The target is prostate and testis expressed protein 1 from bears (Ursidae), possibly a single domain of it: MTDIVQCRMCHIQFPGERCSRGRGICTAAEDEGCMTGRIFKKDGTLWLTFMGCLKNCANVDKIKWSVYWVKFRCCRGYDLCNEIL

The starting binder is an antibody Fv, with each chain numbered sequentially: VH: EVQLQQSGPELVKPGASVKMSCKASGYTSTSSSIHWNKQSHGKSLEWIGYIVPSGDEIGYNHKFKGKATLTVDKSSSTAYMDVRTLTSEDSAVYYCGRDYRSSGLYWGQGTTLTVSS VL: DVLMTQTPLSLPVSLGDQASISCRSSQTYDDPYVKNEVEWYLQKPGQSPKLLIYKTSNRFSGVPDRFSGSGSGTDFTLKISRVEAEDLGVYYCFQRFRRQFTFGGGTKLEIK

Here is the predicted structure of the unmutated complex.
């Protein structure tokens, strides 16, 4: 039995704006979750948000990426749950 | 077949709390959410909330936020609902339901809660 | 809050009649990829609700083909082509709209 959920897809979304590139949906398989990722500048301000499906999705608070850091949040309880993460 | 077994009837006094259980047996999907629903005698169904099997994702109907608390014990495949500060308005049958493939709920047999002064 | 308005509240029929039950949602998605969907449940006296229709029009396994669901946007319908005695009970529609999961008020299908 396969359990699936539909997730929001957005490749690039800037603060306070609608998705600027890659708006759609993706289907998360049983081993995937809906993801919302946020990239922050060194001073803590939000640079951009991205959304999609991610295998073995797990909440992560701080991934360093050069002078930026990245935060992931995951859900799969209902379709498009990652829109409000 | 029935895959969900709910705890037995409860008779409690106003002001108390009750914790009822919903145990999955046999096949279990790690991604299927458990929903909880309330049905007062002679009335429609009300959705209370859901919890995913990991316990990390919970959603509540705003009417039940602060009133109901959902938890899960992963080792026993058992979901729990704690209802606090009971009044006669909380008397109802409470159903758990497993959300299969986000296509619909498979319901437990219900737990009857009677709050009696 | 999303409201699901279910009509009629009571539907008296003779066996063999066609029955039609309506649900209307107060909200719909404004999205080219996502649409409103409903489920339909039947609750017989003394029993838990049982799934009949999911994603608006798909019959659940073991549900007779006299049950059919339809609708889109905010308006959804359950039809029973020839009512049988085992179809009597209370029918509920159920909508998933983002994080709001809402039952209709119910329709009691009963013999005239």
């Amino acid at each position: 039995m396969t359990d699936i959920v539909q997730c929001r897809m957005c490749h690039i979304q800037f603060p306070g704006e609608r998705c600027s590139r890659g708006r759609g949906i993706c289907t998360a398989a049983e081993d995937e979750g809906c993801m919302t990722g946020r990239i922050f500048k060194k001073d803590g301000t939000l640079w951009l948000t991205f959304m999609g499906c991610l295998k073995n999705c797990a909440n992560v608070d701080k991934i360093k990426w050069s002078v930026y850091w990245v935060k992931f949040r995951c859900c799969r309880g209902y379709d498009l749950c990652n829109e409000i993460l | 077949e029935v895959q969900l077994q709910q705890s037995g009837p409860e008779l409690v006094k106003p002001g108390a709390s009750v914790k009822m259980s919903c145990k999955a047996s046999g096949y279990t999907s790690t991604s299927s959410s458990i929903h909880w629903n309330k049905q007062s005698h002679g009335k429609s169904l009300e959705w209370i909330g859901y919890i995913v099997p990991s316990g990390d994702e919970i959603g509540y109907n705003h009417k039940f936020k602060g009133k109901a608390t959902l938890t899960v014990d992963k080792s026993s495949s058992t979901a729990y609902m704690d209802v606090r500060t009971l009044t006669s308005e909380d008397s109802a049958v409470y159903y758990c339901g497993r959300d299969y493939r986000s296509s619909g709920l498979y319901w437990g047999q219900g737990t009857t809660l009677t709050v009696s002064s | 809050d999303v409201l699901m308005t279910q009509t009629p509240l009571s539907l008296p029929v003779s066996l063999g009649d066609q029955a039609s039950i309506s649900c209307r949602s107060s909200q719909t998605y404004d999205d080219p990829y996502v649409k409103n969907e409903v489920e339909w449940y039947l609750q017989k006296p003394g029993q838990s609700p049982k799934l009949l229709i999911y994603k608006t029009s798909n019959r659940f396994s073991g549900v007779p083909d006299r049950f059919s669901g339809s609708g889109s946007g905010t308006d959804f319908t359950l039809k029973i082509s020839r009512v049988e005695a085992e179809d009597l009970g209370v029918y509920y529609c159920f909508q998933r709209f983002r994080r709001q999961f809402t039952f209709g008020g119910g329709t009691k299908l009963e013999i005239k």

All structures and binding outcomes here are computed predictions, and none has been measured.

The first mutant combines heavy Ser33Tyr, heavy Glu57Asp and light Tyr33Asp. On the target, the serine grazes Gly77, the glutamate hydrogen-bonds to the backbone of Arg76 and Gly77, and the tyrosine rests against Gly24 and Ile25. Should these replacements be adopted, the target is predicted to be held far more weakly. No reliable pose emerges; crowding, a shortened reach or lost nonpolar contact could each be responsible.

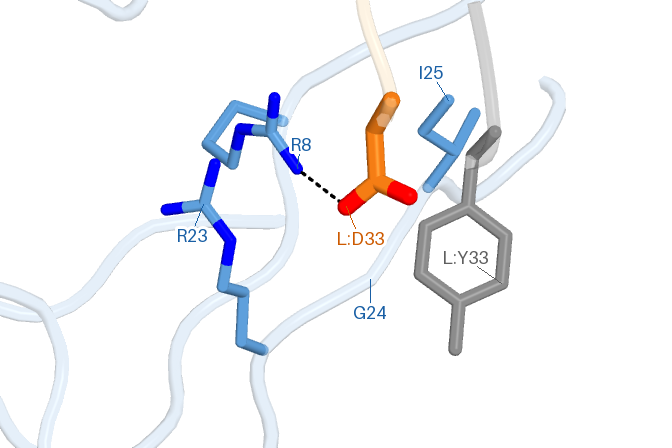
Light Tyr33Asp is shown with the old side chain in gray, the new in orange, and target Arg8, Arg23, Gly24 and Ile25 in blue. These views use one predicted model apiece and draw its polar contacts as dashes; the description keeps to bonds found in a majority of the models.

Heavy Val52Gly and light Val34Leu replace valines that respectively brush target Gly77 and lie against target Leu80. Predicted affinity turns out much lower. The complex cannot be modelled dependably, perhaps because glycine loosens its loop or leucine fits poorly.

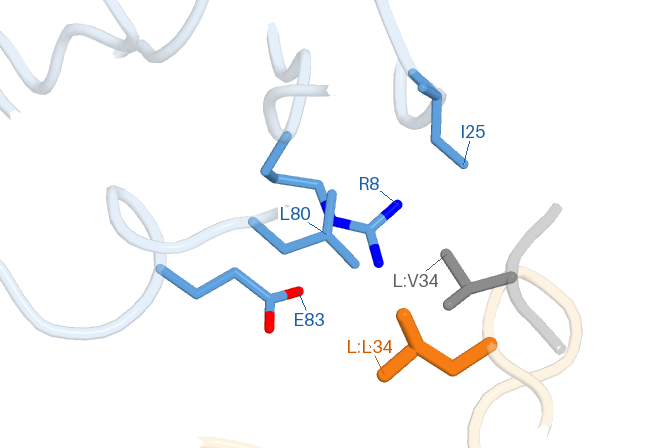
Light Val34Leu appears with target Arg8, Ile25, Leu80 and Glu83.

Heavy Ser31His alters a hydrogen-bonding partner of target Asp3, while light Phe101Thr removes a ring from target Tyr78. Judged against the best design so far, still the starting one, the modelled hold is neither firmer nor looser. Histidine bonds to the backbone of target Glu30, possibly offsetting threonine's lost contact. Neither replacement is kept.

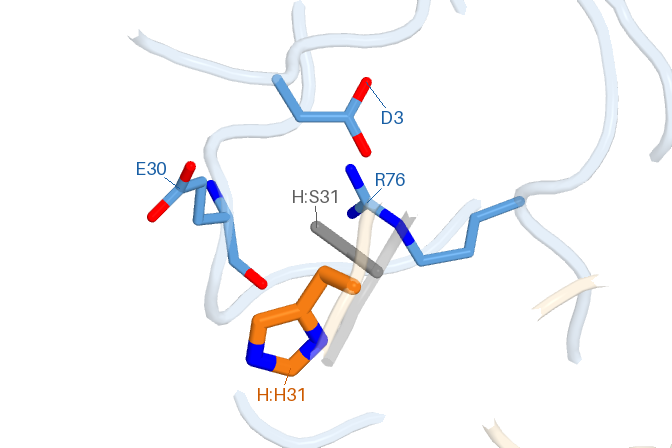
Heavy Ser31His appears with target Asp3, Glu30 and Arg76.

Next come heavy Arg101Ser, light Asp31Gln and light Arg98Val. Heavy Arg101 bonds through its backbone to target Asp3, while light Asp31 forms salt bridges with target Arg8 and Arg23, and light Arg98 with target Glu83. With these changes, the target is expected to be held far more weakly. No convincing pose remains, plausibly because neutral side chains cannot sustain those bridges.

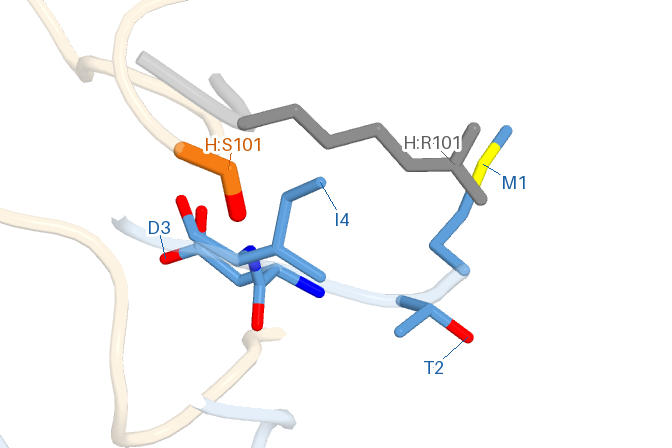
Heavy Arg101Ser, overlaid on the earlier pose, appears with target Met1, Thr2, Asp3 and Ile4.

Heavy Ser29Arg and light Val34Pro replace a hydrogen-bonding partner of target Glu30 and the valine beside target Leu80. Computed affinity comes out lower. The binder's placement becomes uncertain; arginine may be too bulky, or proline may distort light CDR1.

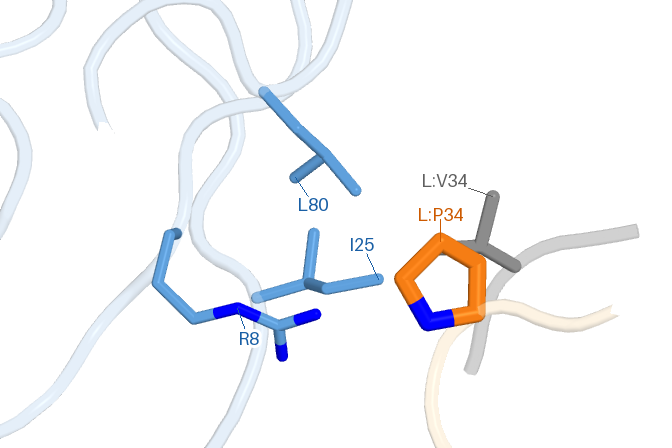
Light Val34Pro appears with target Arg8, Ile25 and Leu80.

Heavy Glu57Pro and light Arg98Leu change the residues that engage the target's Arg76–Gly77 backbone and Glu83. Against the best design so far, the predicted hold is much looser. No trustworthy pose is found, probably because nonpolar side chains cannot supply either polar interaction.

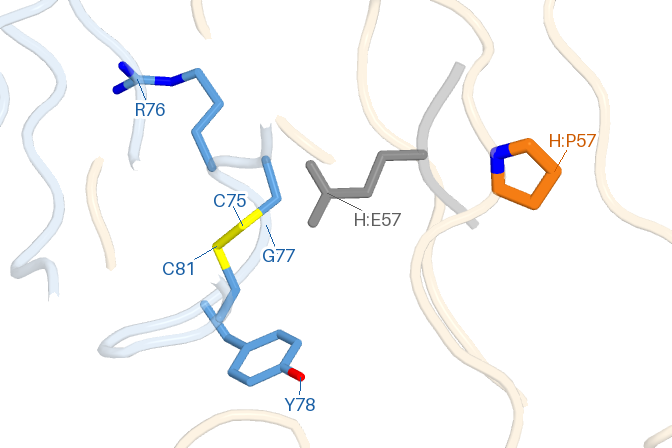
Heavy Glu57Pro, overlaid on the earlier pose, appears with target Cys75 to Tyr78 and Cys81.

Heavy Val52Trp and heavy Asp99Ala replace residues that only skim target Gly77 and Asp3, respectively. Once they are adopted, the target is predicted to be held more tightly. The binder shifts: tryptophan meets target Arg76, alanine settles against Asp3, and heavy His35 and Trp47 reach target Met1. Removing a negative charge near Asp3 may relieve repulsion. This becomes the best design so far.

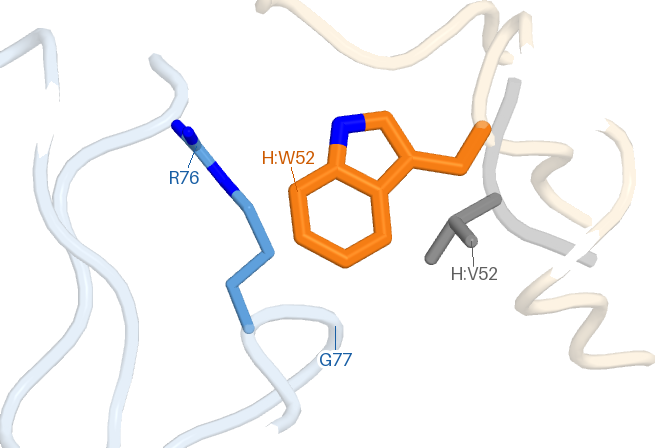
Heavy Val52Trp appears with target Arg76 and Gly77.

The next mutant carries heavy Ser31Glu, heavy Arg101Lys and light Glu39Thr. The serine grazes target Asp3 and Glu30, the arginine now bonds to the target backbone at Asp3 and around Ala28, and the glutamate bonds to target Thr2. Modelled affinity turns out far lower. The pose is unresolved; likely causes include broken hydrogen bonds and a new acid facing acidic neighbors.

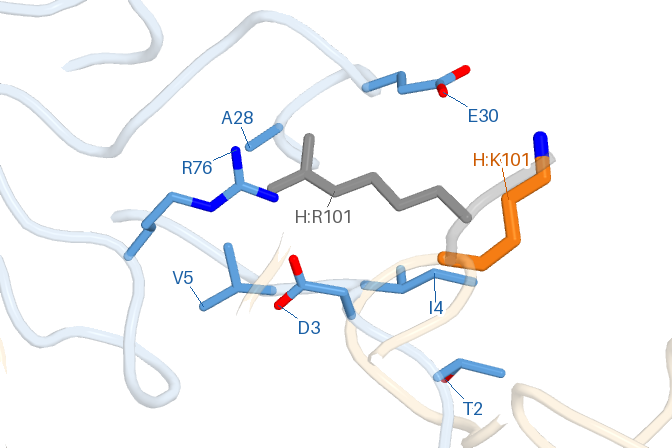
Heavy Arg101Lys, overlaid on the earlier pose, appears with target residues including Asp3, Ala28 and Glu30.

Heavy Leu105Asp replaces a leucine touching target Met1, and light Arg99Ser an arginine hydrogen-bonded to target Tyr78. Compared with the best design so far, the computed hold is firmer. Serine still touches Tyr78, while aspartate bonds to the backbone of Met1, where an acid may suit the chain's positively charged amino terminus. Both are carried forward.

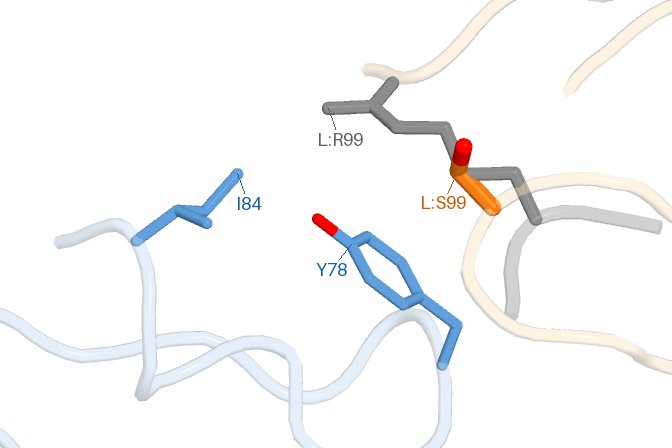
Light Arg99Ser appears with target Tyr78 and Ile84.

Heavy Trp52Val and light Ser99Arg restore the original residues at positions contacting target Arg76 and Tyr78. Should both revert, the target is expected to be held about equally tightly. Valine loses its contact and arginine retains one with Tyr78. This suggests that heavy Ala99 and Asp105 together account for much of the gain. The reversions are not adopted.

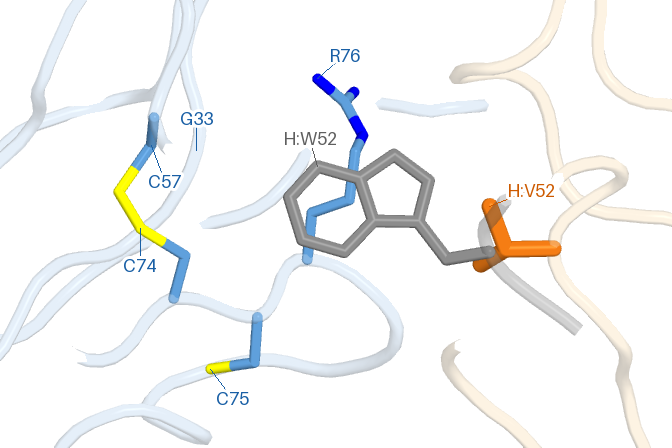
Heavy Trp52Val appears with target residues including Cys75 and Arg76.

Heavy Arg98Trp and heavy Arg101Trp replace one arginine that brushes target Met1 and another bonded to the backbone of target Ala28. Predicted affinity is essentially unchanged. Heavy Trp98 makes no lasting contact, but Trp101 preserves the Ala28 bond and lies against target Ile4, Ala29 and Glu30, so positive charge seems dispensable there. The arginines stay.

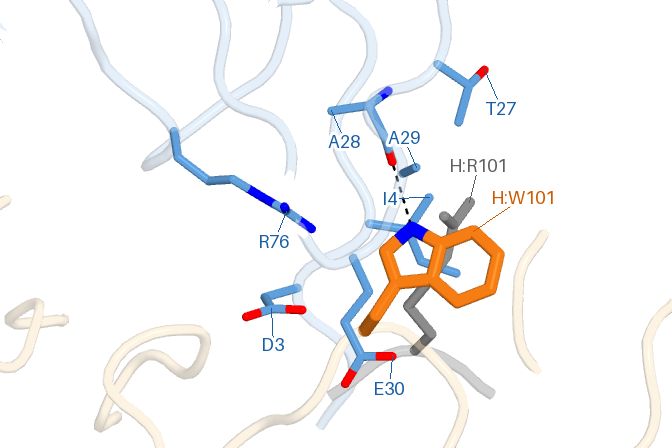
Heavy Arg101Trp appears with target residues including Ile4, Ala28, Ala29 and Glu30.

Heavy Tyr50Leu, heavy Glu57Asp and light Phe94Ile alter contacts with target Gly77, the Arg76–Gly77 backbone and Met1, respectively. Relative to the best design so far, the modelled hold is looser. Isoleucine keeps its contact, leucine loses touch, and aspartate trades the backbone bonds for a salt bridge with Arg76. That bridge apparently cannot make up for the combined losses.

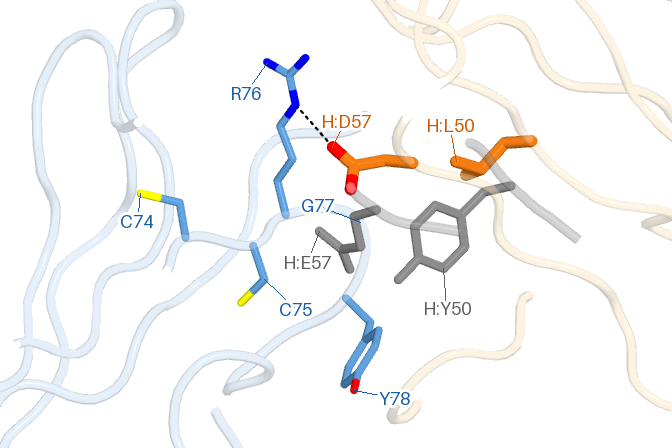
Heavy Glu57Asp and Tyr50Leu appear with target Cys74 to Tyr78.

Light Glu39Tyr and light Arg96Val both replace hydrogen-bonding partners of target Thr2. If they are adopted, the target is predicted to be held more weakly. The binder moves, leaving tyrosine without a stable contact and valine against target Tyr78. The lost bonds probably helped anchor the target's amino terminus in this pose.

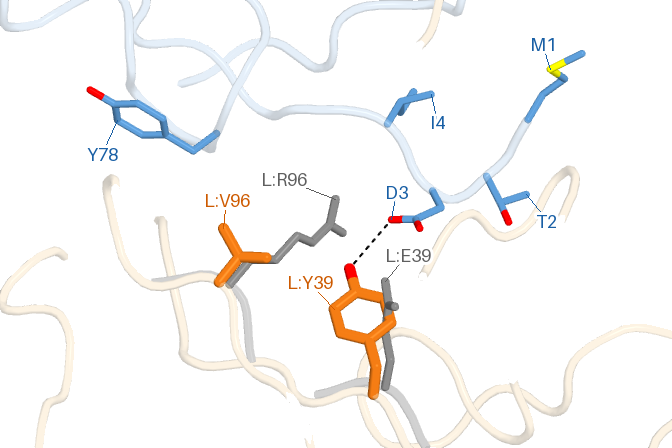
Light Arg96Val and Glu39Tyr appear with target Met1 to Ile4 and Tyr78.

Light Tyr29Trp changes a ring that just reaches target Asp79, and light Glu37Ser a residue with no persistent contact. Computed affinity turns out higher. Serine remains uninvolved, tryptophan covers target Asp79 and Leu80, and light Tyr33 gains a bond to the backbone of target Arg23. The broader ring may help, though its effect is not isolated. Both replacements are retained.

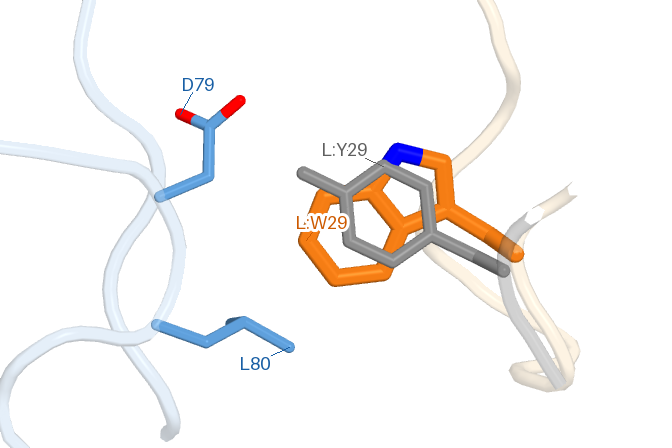
Light Tyr29Trp appears with target Asp79 and Leu80.

Heavy Trp52Val now accompanies heavy Ser102Asn and light Tyr54Asn. The tryptophan touches target Cys75 and Arg76, the serine nothing consistently, and the tyrosine target Thr2 and Ile4. Judged against the best design so far, the predicted hold is firmer. In a shifted pose, valine and light Asn54 make little or no contact, but heavy Asn102 hydrogen-bonds to target Asp79 and heavy Ser31 to target Glu30. These bonds may outweigh the lost aromatic contacts. All three replacements are kept.

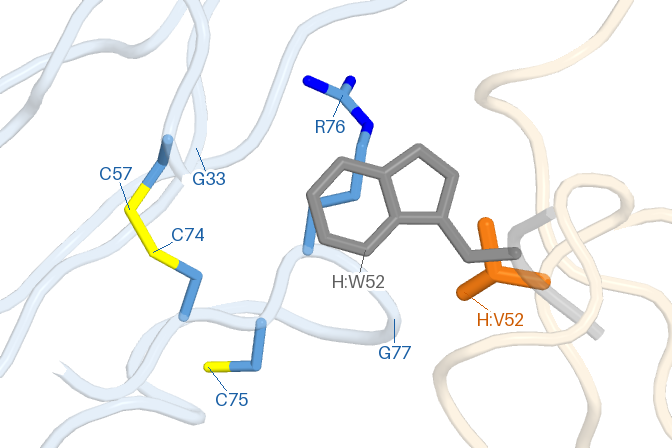
Heavy Trp52Val appears with target residues including Cys75, Arg76 and Gly77.

Heavy Tyr50Arg, heavy Asn102Lys and light Asp31Ser affect the respective partners of target Gly77 and Tyr78, of Asp79, and of Arg8 and Arg23. With this set, the target is expected to be held far more weakly. The pose changes: arginine bonds to the Gly77 backbone, lysine pairs with target Glu30, and serine scarcely reaches Arg8. Losing the Asp79 bonds and the original salt bridges probably outweighs the new contacts.

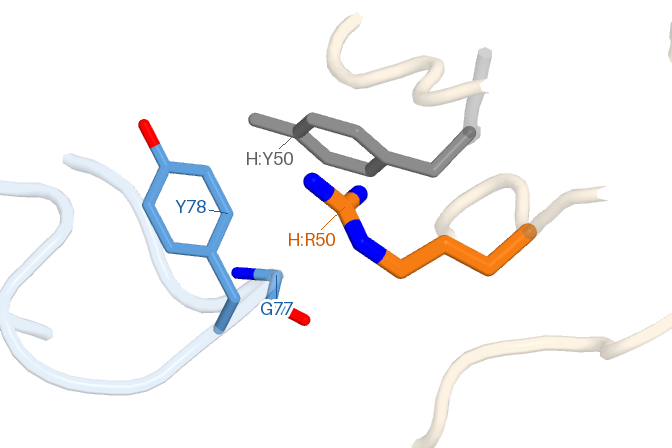
Heavy Tyr50Arg appears with target Gly77 and Tyr78.

Light Trp29Arg and light Arg98Lys replace the ring against target Leu80 and the salt-bridge partner of target Glu83. Modelled affinity comes out much lower. Arginine only skims Leu80, and lysine brushes target Tyr78 without forming the bridge, suggesting that positive charge alone is insufficient at light position 98.

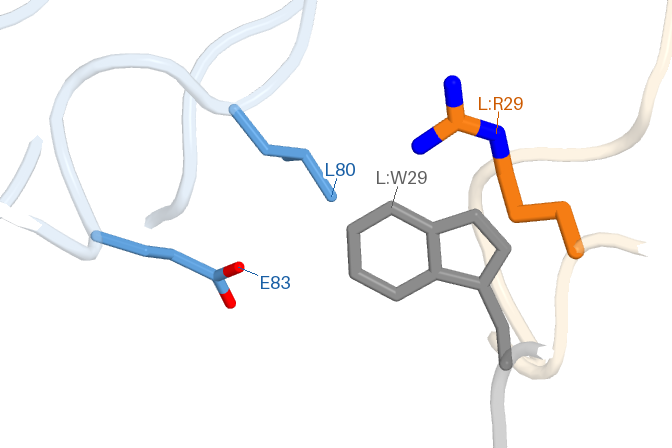
Light Trp29Arg appears with target Leu80 and Glu83.

Heavy Arg101Tyr, light Tyr33Lys and light Arg98Ser change residues engaging target Thr2 to Ile4, Arg23 to Ile25, and Glu83, respectively. Against the best design so far, the computed hold is far looser. The binder shifts, and tyrosine touches target Ile4 and Glu30 without arginine's hydrogen bonds. Lysine makes only glancing contacts, perhaps repelled by Arg23, and the Glu83 bridge disappears.

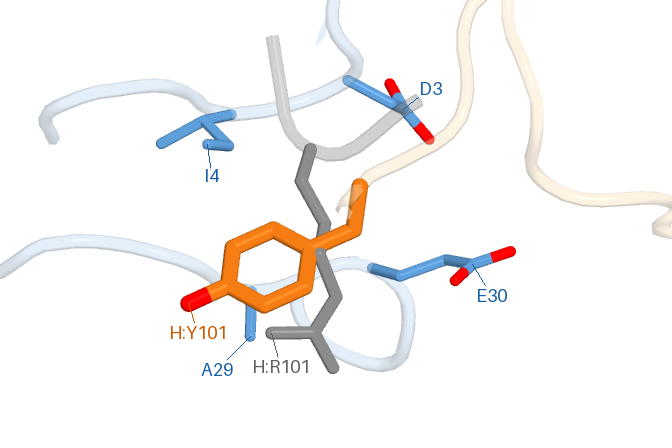
Heavy Arg101Tyr, with the old binder overlaid on the new pose, appears with target Asp3, Ile4, Ala29 and Glu30.

The best design overall carries heavy Asp99Ala, Ser102Asn and Leu105Asp with light Tyr29Trp, Glu37Ser, Tyr54Asn and Arg99Ser. It has a confidently modelled interface and is predicted to bind far better than the start: VH: EVQLQQSGPELVKPGASVKMSCKASGYTSTSSSIHWNKQSHGKSLEWIGYIVPSGDEIGYNHKFKGKATLTVDKSSSTAYMDVRTLTSEDSAVYYCGRAYRNSGDYWGQGTTLTVSS VL: DVLMTQTPLSLPVSLGDQASISCRSSQTWDDPYVKNSVEWYLQKPGQSPKLLINKTSNRFSGVPDRFSGSGSGTDFTLKISRVEAEDLGVYYCFQRFRSQFTFGGGTKLEIK

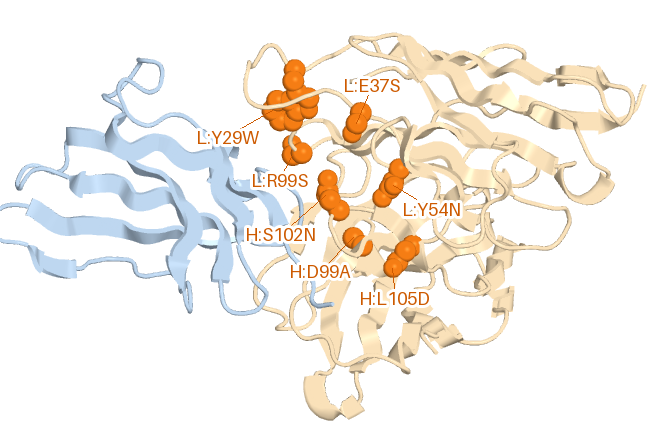
The final complex shows the target in pale blue, the binder in pale orange, and side chains differing from the start as orange spheres.

Because replacements were made in groups, single-position preferences remain inferences. The predictions favor complementary charges, with aspartate at light 31 facing target Arg8 and Arg23, and arginine at light 98 facing target Glu83. They favor aromatic rings at light 29 and 33, with valine at light 34, over target Leu80 and Ile25. Around target Arg76 to Asp79, they favor tyrosine at heavy 50, glutamate's reach at heavy 57 and a neutral amide at heavy 102.

Near the target's amino terminus and Glu30, the preferred set includes small polar residues at heavy 31 and 32, alanine at heavy 99, tyrosine at heavy 100, aspartate at heavy 105, and arginine or possibly tryptophan at heavy 101. Heavy 52 and light 99 appear more tolerant, although glycine at heavy 52 remains suspect. The changes to avoid are acids close to target Asp3 or Glu30, charges in place of the light CDR1 rings, prolines at contact positions, and anything that breaks the light chain's salt bridges.